Antibody recognition of the Staphylococcus aureus DegV domain-containing 15.5 kDa protein

Target sequence: MAKQIIVTDSTSDLSHEYLKQHNIHVIPLSLTIDGKSYTDQADISSSEYIDHIENDADVKTSQPPIGRFIETYEQLAQDDVEIISIHLSSGLSGTYNTAVQASHMVDGNITVIDSKSISFGLGYQIKQIVELVLLQSKKI

Starting antibody Fv: VH: QVQLVQSGAEVKKPGASVKVSCKASGYTSDYAAAHWVRQAPGQGLEWMGRILIYIGTTKYAPRLQDRVTMTRDTSTSTVYMELSSLRSEDTAVYYCARTDPENEQYWGQGTTVTVSS VL: DVVMTQSPLSLPVTLGQPASISCKSSQSLLRGNNNRYLNWFQQRPGQSPRRLIYETSNRDSGVPDRFSGSGSGTDFTLKISRVEAEDVGVYYCMQRLFLPLTFGQGTRLEIK

Co-folded model of the target and the binder:
Amino acid sequence: MAKQIIVTDSTSDLSHEYLKQHNIHVIPLSLTIDGKSYTDQADISSSEYIDHIENDADVKTSQPPIGRFIETYEQLAQDDVEIISIHLSSGLSGTYNTAVQASHMVDGNITVIDSKSISFGLGYQIKQIVELVLLQSKKI
Amino acid sequence: QVQLVQSGAEVKKPGASVKVSCKASGYTSDYAAAHWVRQAPGQGLEWMGRILIYIGTTKYAPRLQDRVTMTRDTSTSTVYMELSSLRSEDTAVYYCARTDPENEQYWGQGTTVTVSS
Amino acid sequence: DVVMTQSPLSLPVTLGQPASISCKSSQSLLRGNNNRYLNWFQQRPGQSPRRLIYETSNRDSGVPDRFSGSGSGTDFTLKISRVEAEDVGVYYCMQRLFLPLTFGQGTRLEIK
Repeated sequence: MAKQIIVTDSTSDLSHEYLKQHNIHVIPLSLTIDGKSYTDQADISSSEYIDHIENDADVKTSQPPIGRFIETYEQLAQDDVEIISIHLSSGLSGTYNTAVQASHMVDGNITVIDSKSISFGLGYQIKQIVELVLLQSKKI
Repeated sequence: QVQLVQSGAEVKKPGASVKVSCKASGYTSDYAAAHWVRQAPGQGLEWMGRILIYIGTTKYAPRLQDRVTMTRDTSTSTVYMELSSLRSEDTAVYYCARTDPENEQYWGQGTTVTVSS
Repeated sequence: DVVMTQSPLSLPVTLGQPASISCKSSQSLLRGNNNRYLNWFQQRPGQSPRRLIYETSNRDSGVPDRFSGSGSGTDFTLKISRVEAEDVGVYYCMQRLFLPLTFGQGTRLEIK
């Protein structure tokens, strides 16, 4: 009955076309390149930050700020919406825990999932969720 | 130790407005949700709405939406609830509550608002 | 609005005996396997409410382990394994899945 909306982070290795086709919301990780902060996939592309790495720039990543999760969840939260928020492994990043913290403030149907994976593995799990959502909507 | 201190009791005439403040002391975080809940004499709890302090967005109970406004001042760690066009039915104790990112919840002491002719 | 219905509304209990409070929701609060949208609150005489149980079964900080919450879907229960004098007050369930957030009518617990 409820509409399901997937939220993930920028580490899923999913194409922009796939993300748009399935209305998957991406919360990008923060990047620091030689002391300057950037929002992954918004302020800088993957190819641009790879170029910095290849030129020996000091590149660091960190989980998205909690404010980004709060904004995204507030925008999406409605009575008939289930937000499925799935993120890279909590063993690799604080992103999952930050999403959990944000979900405490926004009331509604929010499920936060630790994929225990990254990149291809995270993307595969998201594709499986998309297939389950499509199957459930057809059976209703 | 977080404490929520609300403004003092108010006596109002029908048709007036009231603005109740709720100030957080101790550790404070801009990443909190503040709820307002009221309790008429001898009655149960009624949720009025909440404000997300970081972004300032609000959601209100539909019954009150046309009369309630919630705001915040992050520089003083204070949230406000204003209820307009007061009626005798609005006589109640008004509580603020905060939920932080760690899911700890704190309640103010309550503010009695009396609406009488 | 989702209506939360508590029973009993008045609950006299002998010290040291168990107590059980029922809360029923007019709509299911279960979404998939997610059963996390019901909270329980306690209001002692003359005091502000406090949350006892969040997400159906998790106790808040400082809540004694004699309090437990359970249930799923439309039917939820708060249990007190051994009632103590400090437990006197009114208990409310509340759902947080649908807006507006709604409380039950309250259950007044008294020592007889």

The site spans two target helices, one bearing I66, I70 and E74, the other Q101, H104 and M105. Beside them lie the acidic loop residues D79 and D107 and a stretch from N109 to V112 that runs into a strand. The heavy chain (HC) mainly covers the helices, and the light chain (LC) the loops and strand.

Antibody residues are labelled HC or LC and numbered sequentially along each chain; unlabelled residues belong to the target. All structures and effects here are computed predictions and may differ from real binding. Each step is compared with the baseline, the best design so far, and its mutations are kept only where stated.

1. Changing HC L to F at position 52 and Q to D at position 105 is expected to weaken binding greatly. HC F52 adds I70 and V106 to the leucine's contacts with E74 and M105, but HC Y31 loses I70 and HC A33 loses M105. The ring may crowd its neighbours, although an indirect effect of HC D105, which makes no stable contact, cannot be excluded.

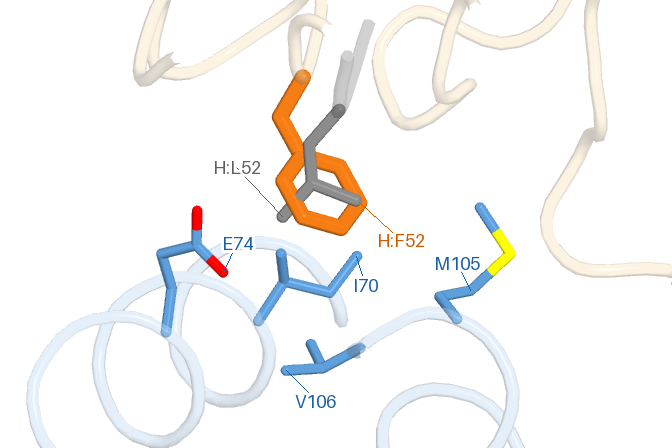
HC L to F at position 52 is shown with I70, E74, M105 and V106, the old side chain gray, the new orange and the target blue. Dashes in these pictures mark polar contacts in a single prediction; only those that persist from model to model count as bonds in the text.

2. With HC I to L at position 53, and LC N to D at position 35, L to T at 99 and L to R at 101, the target is predicted to be bound slightly better. LC R101 replaces nonpolar packing against D107 with a salt bridge, a plausible source of the gain. However, LC R96 loses its own bridge to D107, and LC position 99 its backbone hydrogen bond to D79. The other two mutated residues make no lasting contact. All four mutations enter the baseline.

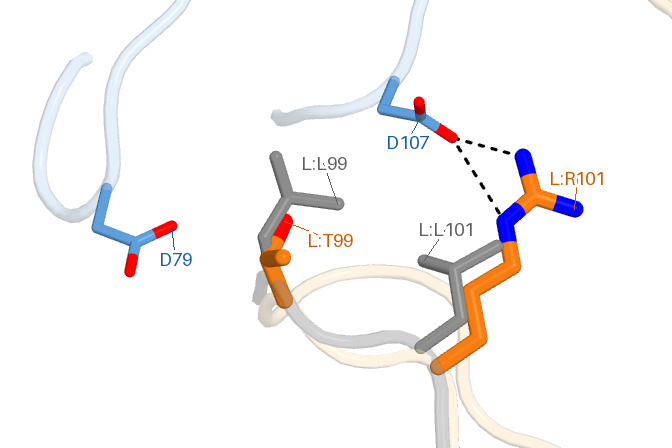
LC L to R at position 101 and L to T at 99 appear with D79 and D107.

3. Mutating HC H to R at position 35, L to Y at 52, Y to K at 54 and T to K at 57 likely disfavors complex formation strongly. In the baseline, HC L52 and HC Y54 lie against the helices, and HC T57 hydrogen bonds to E74. The mutant cannot be placed reliably, which suggests that nearby acidic residues do not make every added positive charge useful.

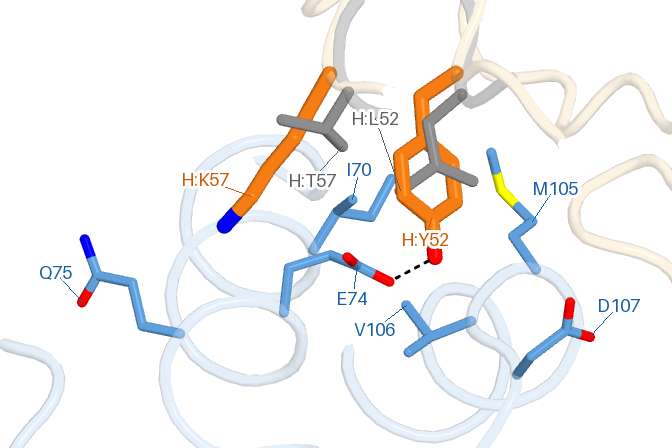
HC L to Y at position 52 and T to K at 57 appear with I70, E74 and M105.

4. The form with HC Y to W at position 31, K to F at 59 and N to S at 103, plus LC G to Y at position 32, is modelled to grip far less tightly. The mutations replace HC Y31, which covers I66 and I70, and HC N103, which meets H104. Added bulk may be responsible, but the new arrangement is too uncertain to tell.

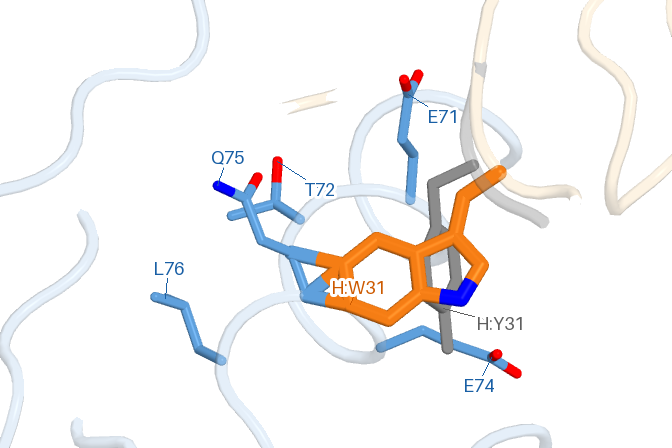
HC Y to W at position 31 appears with E71, E74 and Q75, the earlier binder superimposed on the new pose.

5. The predicted outcome of HC I to H at position 55, T to R at 57 and N to Q at 103 is a large loss of engagement. Baseline HC I55 and HC T57 fit closely around E74, where larger side chains may lack room. No dependable structure emerges to test that reading.

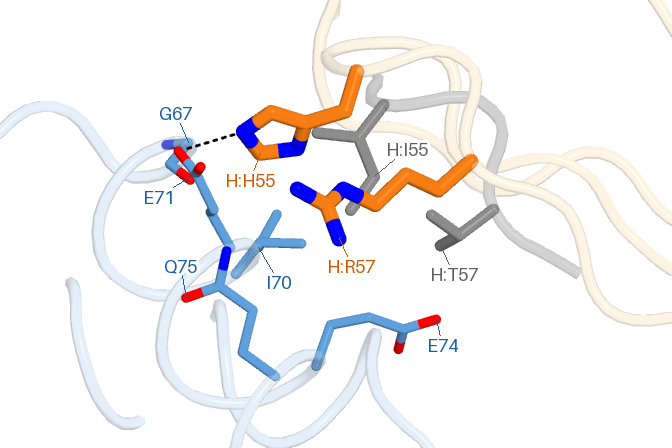
HC I to H at position 55 and T to R at 57 appear with E71, E74 and Q75.

6. Changing HC Y to F at position 31 and T to H at 57, with LC R to Q at position 31 and R to H at 96, is expected to weaken binding greatly. HC F31 retains I66 and I70, and LC Q31 gains a hydrogen bond to N109. However, HC H57 lacks the threonine's hydrogen bond to E74, LC H96 gives up faint contacts around D107, and HC P101 slips off M105. The losses on the helices may dominate.

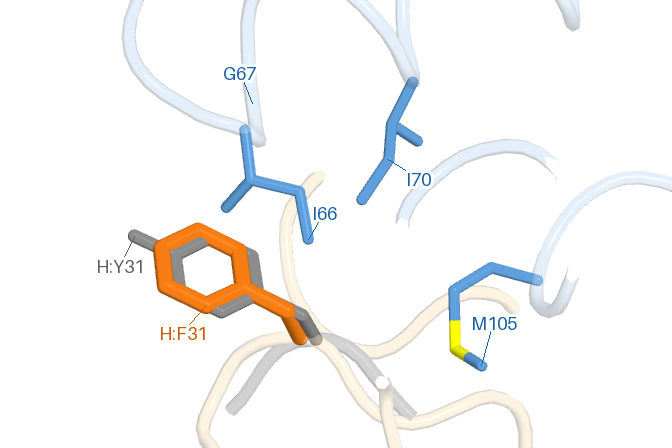
HC Y to F at position 31 appears with I66, G67, I70 and M105.

7. Following HC N to S at position 103 and LC R to H at position 36, the target is predicted to be bound worse than by the baseline. Both replacements are shorter and seem unable to reach their partners. HC S103 loses the packing against H104, and LC H36 the hydrogen bond to the I110 backbone. HC A33 and HC L52 also release M105.

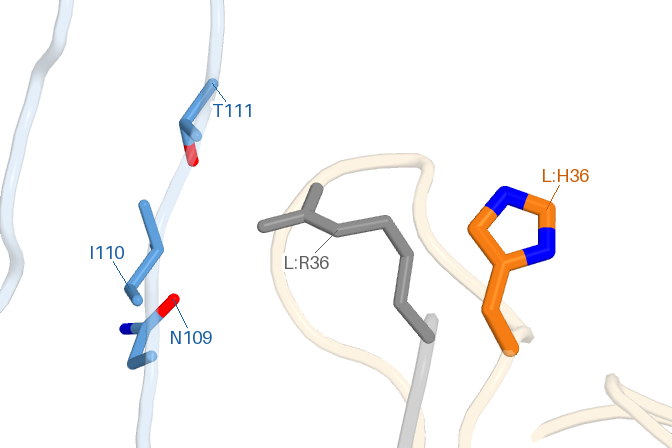
LC R to H at position 36 appears with N109, I110 and T111.

8. Mutating HC T to I at position 99 and E to Q at 102, with LC T to F at position 99 and R to L at 101, likely disfavors complex formation. HC position 99 stays marginal, while HC Q102 loses the hydrogen bond to Q101. D107 trades salt bridges with LC R101 and HC R50 for contact with LC F99 and LC L101, probably poor company for a carboxylate.

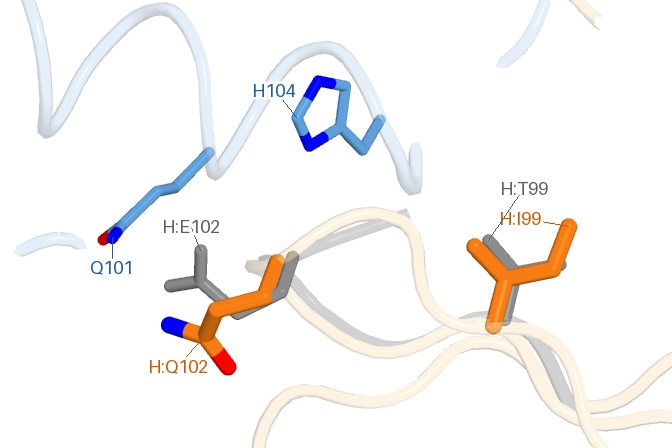
HC E to Q at position 102 and T to I at 99 appear with Q101 and H104.

9. The form with HC Y to W at position 31, A to I at 33, D to L at 100 and P to A at 101 is computed to grip far less tightly. Baseline HC P101 sits among I66, Q101 and M105, its backbone bonded to H104, while HC A33 abuts M105. Removing the rigid ring and enlarging its neighbours may spoil this fit, though the mutant's placement is unresolved.

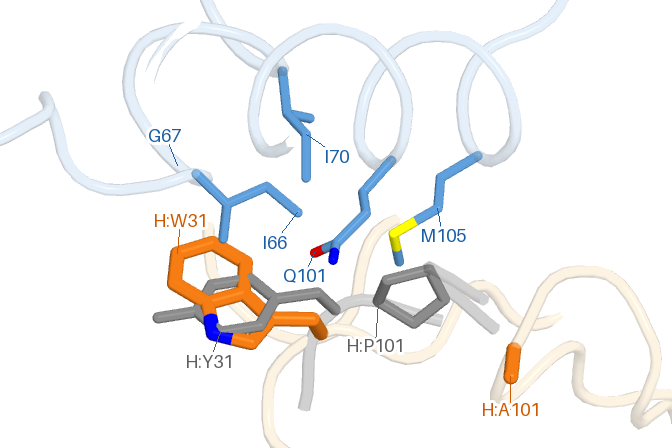
HC Y to W at position 31 and P to A at 101 appear with I66, I70, Q101 and M105.

10. The predicted outcome of HC Y to L at position 31 and K to R at 59 is a loss of engagement. HC R59 gains a salt bridge to E74 and hydrogen bonds to the E74 and A77 backbones. Yet HC L31 misses I70, HC L52 loses M105 and HC P101 loses I66. The new polar bonds apparently fail to repay the lost hydrophobic cover.

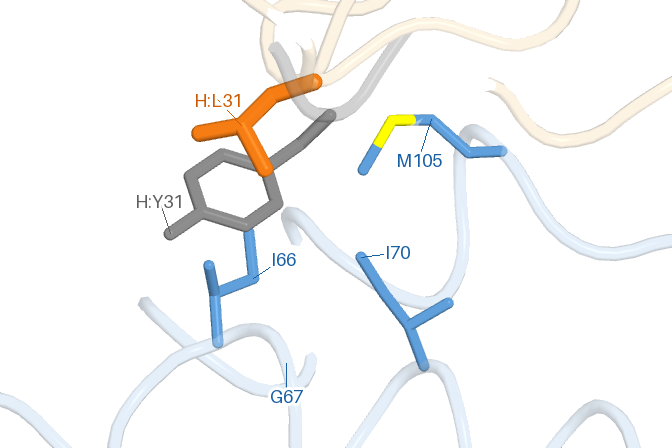
HC Y to L at position 31 appears with I66, G67, I70 and M105.

11. Changing HC L to F at position 52, Y to L at 54 and N to T at 103, with LC Y to I at position 37, is expected to weaken binding greatly. The antibody shifts, and the last three positions lose their hold on G67, E71, H104 and N109. As in step 1, HC F52 reaches I70 and V106 while HC Y31 loses I70 and HC A33 loses M105, again suggesting crowding.

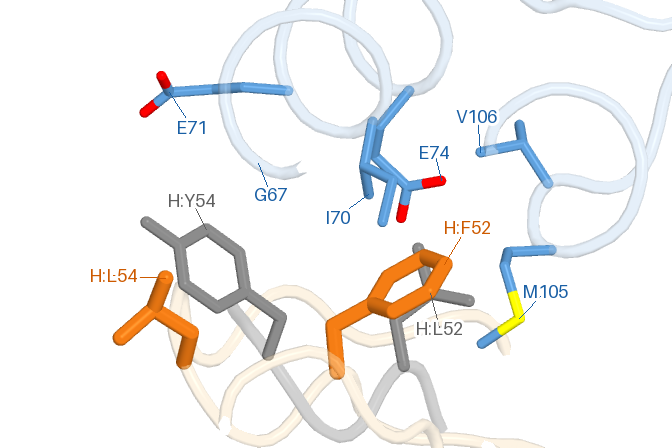
HC L to F at position 52 and Y to L at 54 appear with G67, I70, E71 and M105.

12. Following LC R to D at position 36 and R to H at 96, the target is predicted to be bound slightly better. Neither new residue contacts it consistently, and the bond from LC R36 to the I110 backbone disappears. LC Y37 now bonds to the G108 and I110 backbones, which may compensate, but the contacts offer no firm explanation. Both mutations are kept.

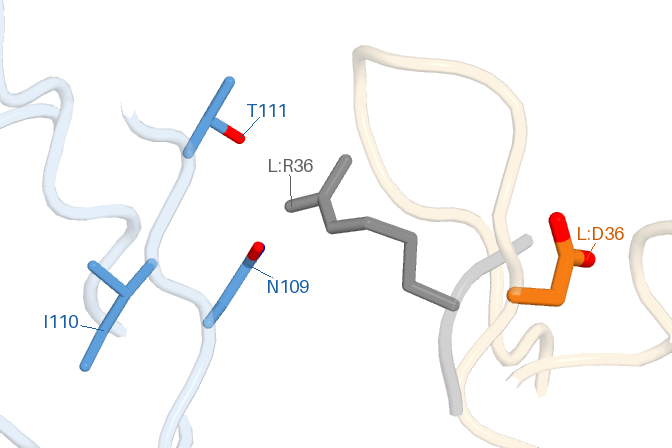
LC R to D at position 36 appears with N109, I110 and T111.

13. Mutating HC D to T at position 30 and LC H to R at position 96 likely leaves complex formation about unchanged. HC position 30 stays out of the interface. The restored arginine donates a hydrogen bond to the V106 backbone without evident net benefit, and the baseline stands.

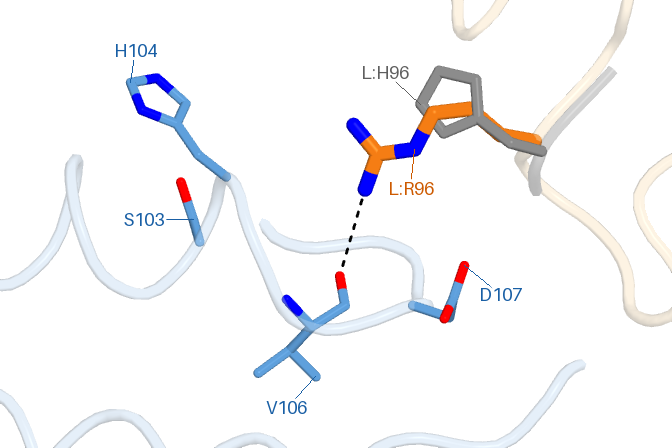
LC H to R at position 96 appears with S103, H104, V106 and D107.

14. The form with HC A to Y at position 33, L to W at 52 and P to T at 101, plus LC R to N at position 101, is modelled to grip far less tightly. The original HC residues all touch M105, and LC R101 pairs with D107. Large rings may not fit around the methionine, but no trustworthy geometry is available to separate the causes.

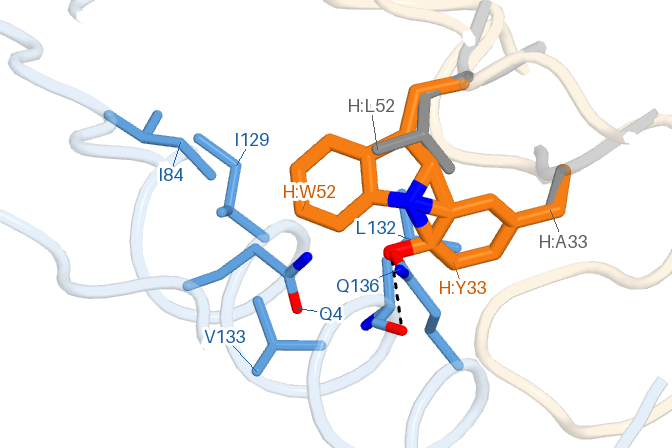
HC L to W at position 52 and A to Y at 33 appear with I84, I129, L132 and V133, the earlier binder superimposed on the new pose.

15. The predicted outcome of HC Q to D at position 105, with LC H to R at position 96 and P to S at 100, is improved engagement. Unlike the histidine, LC R96 forms a salt bridge with D107 and bonds to the backbones of S103, H104 and V106, while its own backbone bonds to G108. The same arginine does much less in step 13, so HC D105 or LC S100 may help position it without contacting the target. All three mutations join the baseline.

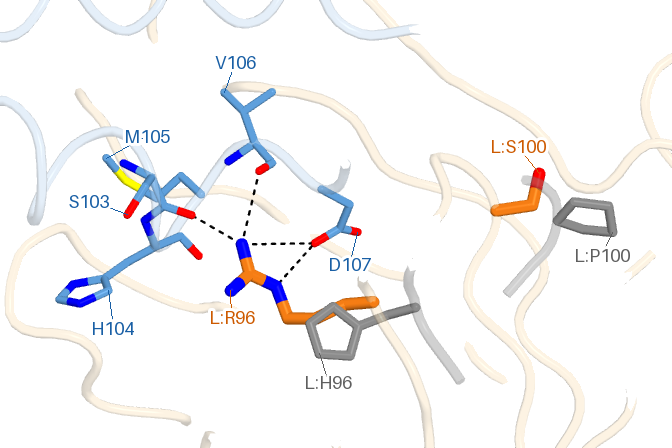
LC H to R at position 96 and P to S at 100 appear with S103, H104, V106 and D107.

16. Changing HC A to M at position 32, P to L at 101, E to N at 102 and N to E at 103 is expected to weaken binding greatly. HC E103 gains a hydrogen bond to H104, but the backbone bond from HC position 101 moves from H104 to Q101, which HC N102 now only grazes. HC M32 adds little, and HC A33 and HC L52 lose M105, suggesting that the altered loop seats poorly.

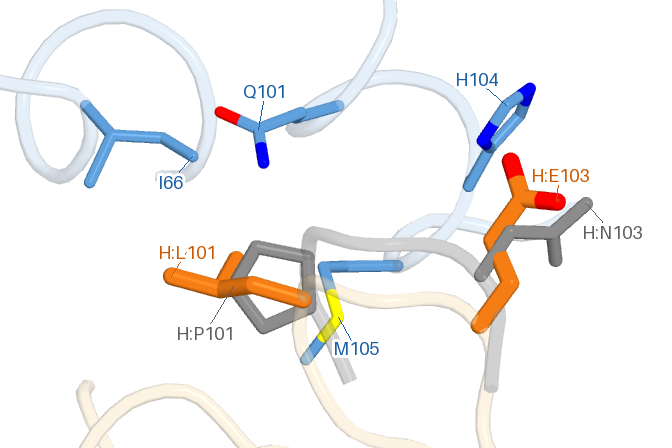
HC P to L at position 101 and N to E at 103 appear with I66, Q101, H104 and M105.

17. Following HC L to V at position 53 and T to I at 99, with LC T to F at position 99, the target is predicted to be bound far worse. In this baseline, LC T99 rests against A77 and Q78 and bonds to D79 through both backbone and side chain. Phenylalanine lacks the hydroxyl, but the mutant's orientation is uncertain and the HC mutations may contribute.

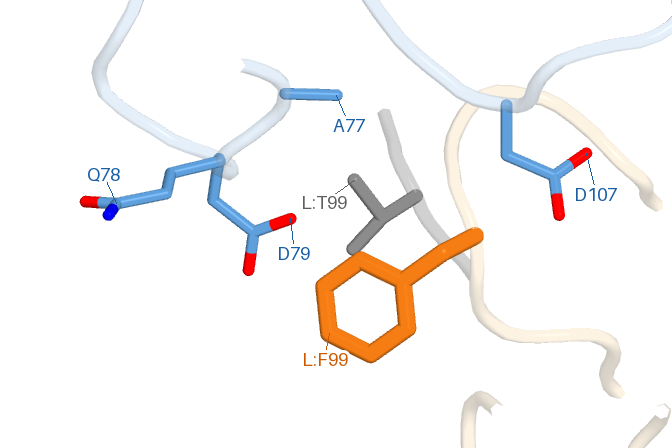
LC T to F at position 99 appears with A77, Q78, D79 and D107.

The best design comes from step 15 and is predicted to bind far better than the starting antibody. It differs by HC L53 and HC D105, and by LC D35, LC D36, LC T99, LC S100 and LC R101.

Final sequence: VH: QVQLVQSGAEVKKPGASVKVSCKASGYTSDYAAAHWVRQAPGQGLEWMGRILLYIGTTKYAPRLQDRVTMTRDTSTSTVYMELSSLRSEDTAVYYCARTDPENEDYWGQGTTVTVSS VL: DVVMTQSPLSLPVTLGQPASISCKSSQSLLRGNNDDYLNWFQQRPGQSPRRLIYETSNRDSGVPDRFSGSGSGTDFTLKISRVEAEDVGVYYCMQRLFTSRTFGQGTRLEIK

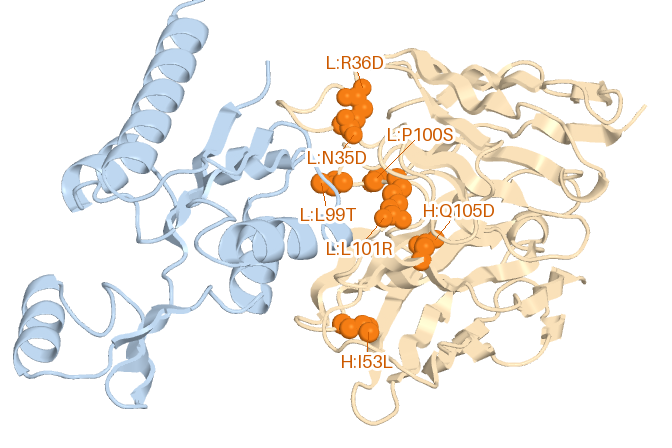
The final complex shows the target in pale blue and the antibody in pale orange, with side chains that differ from the start as orange spheres.

On the helices, the predictions favor close packing with polar support. Compact HC A33, HC L52 and HC P101 surround M105, aromatic HC Y31 spans I66 and I70, and HC Y54 and HC I55 extend the cover to E71. HC R50 and HC T57 offer E74 a positive charge and a hydroxyl, while HC E102 and HC N103 meet Q101 and H104.

On the loops, they favor arginines at LC positions 96 and 101 for D107, and a small hydroxyl-bearing residue at LC position 99 for D79. LC R31, LC G32 and LC N34 supply hydrogen bonds along the strand.

The predictions argue against extra bulk around M105, larger residues at HC position 57, replacement of HC P101, and nonpolar substitutes for the partners of D79 and D107. Because every step combines mutations, these preferences are inferences from recurring patterns.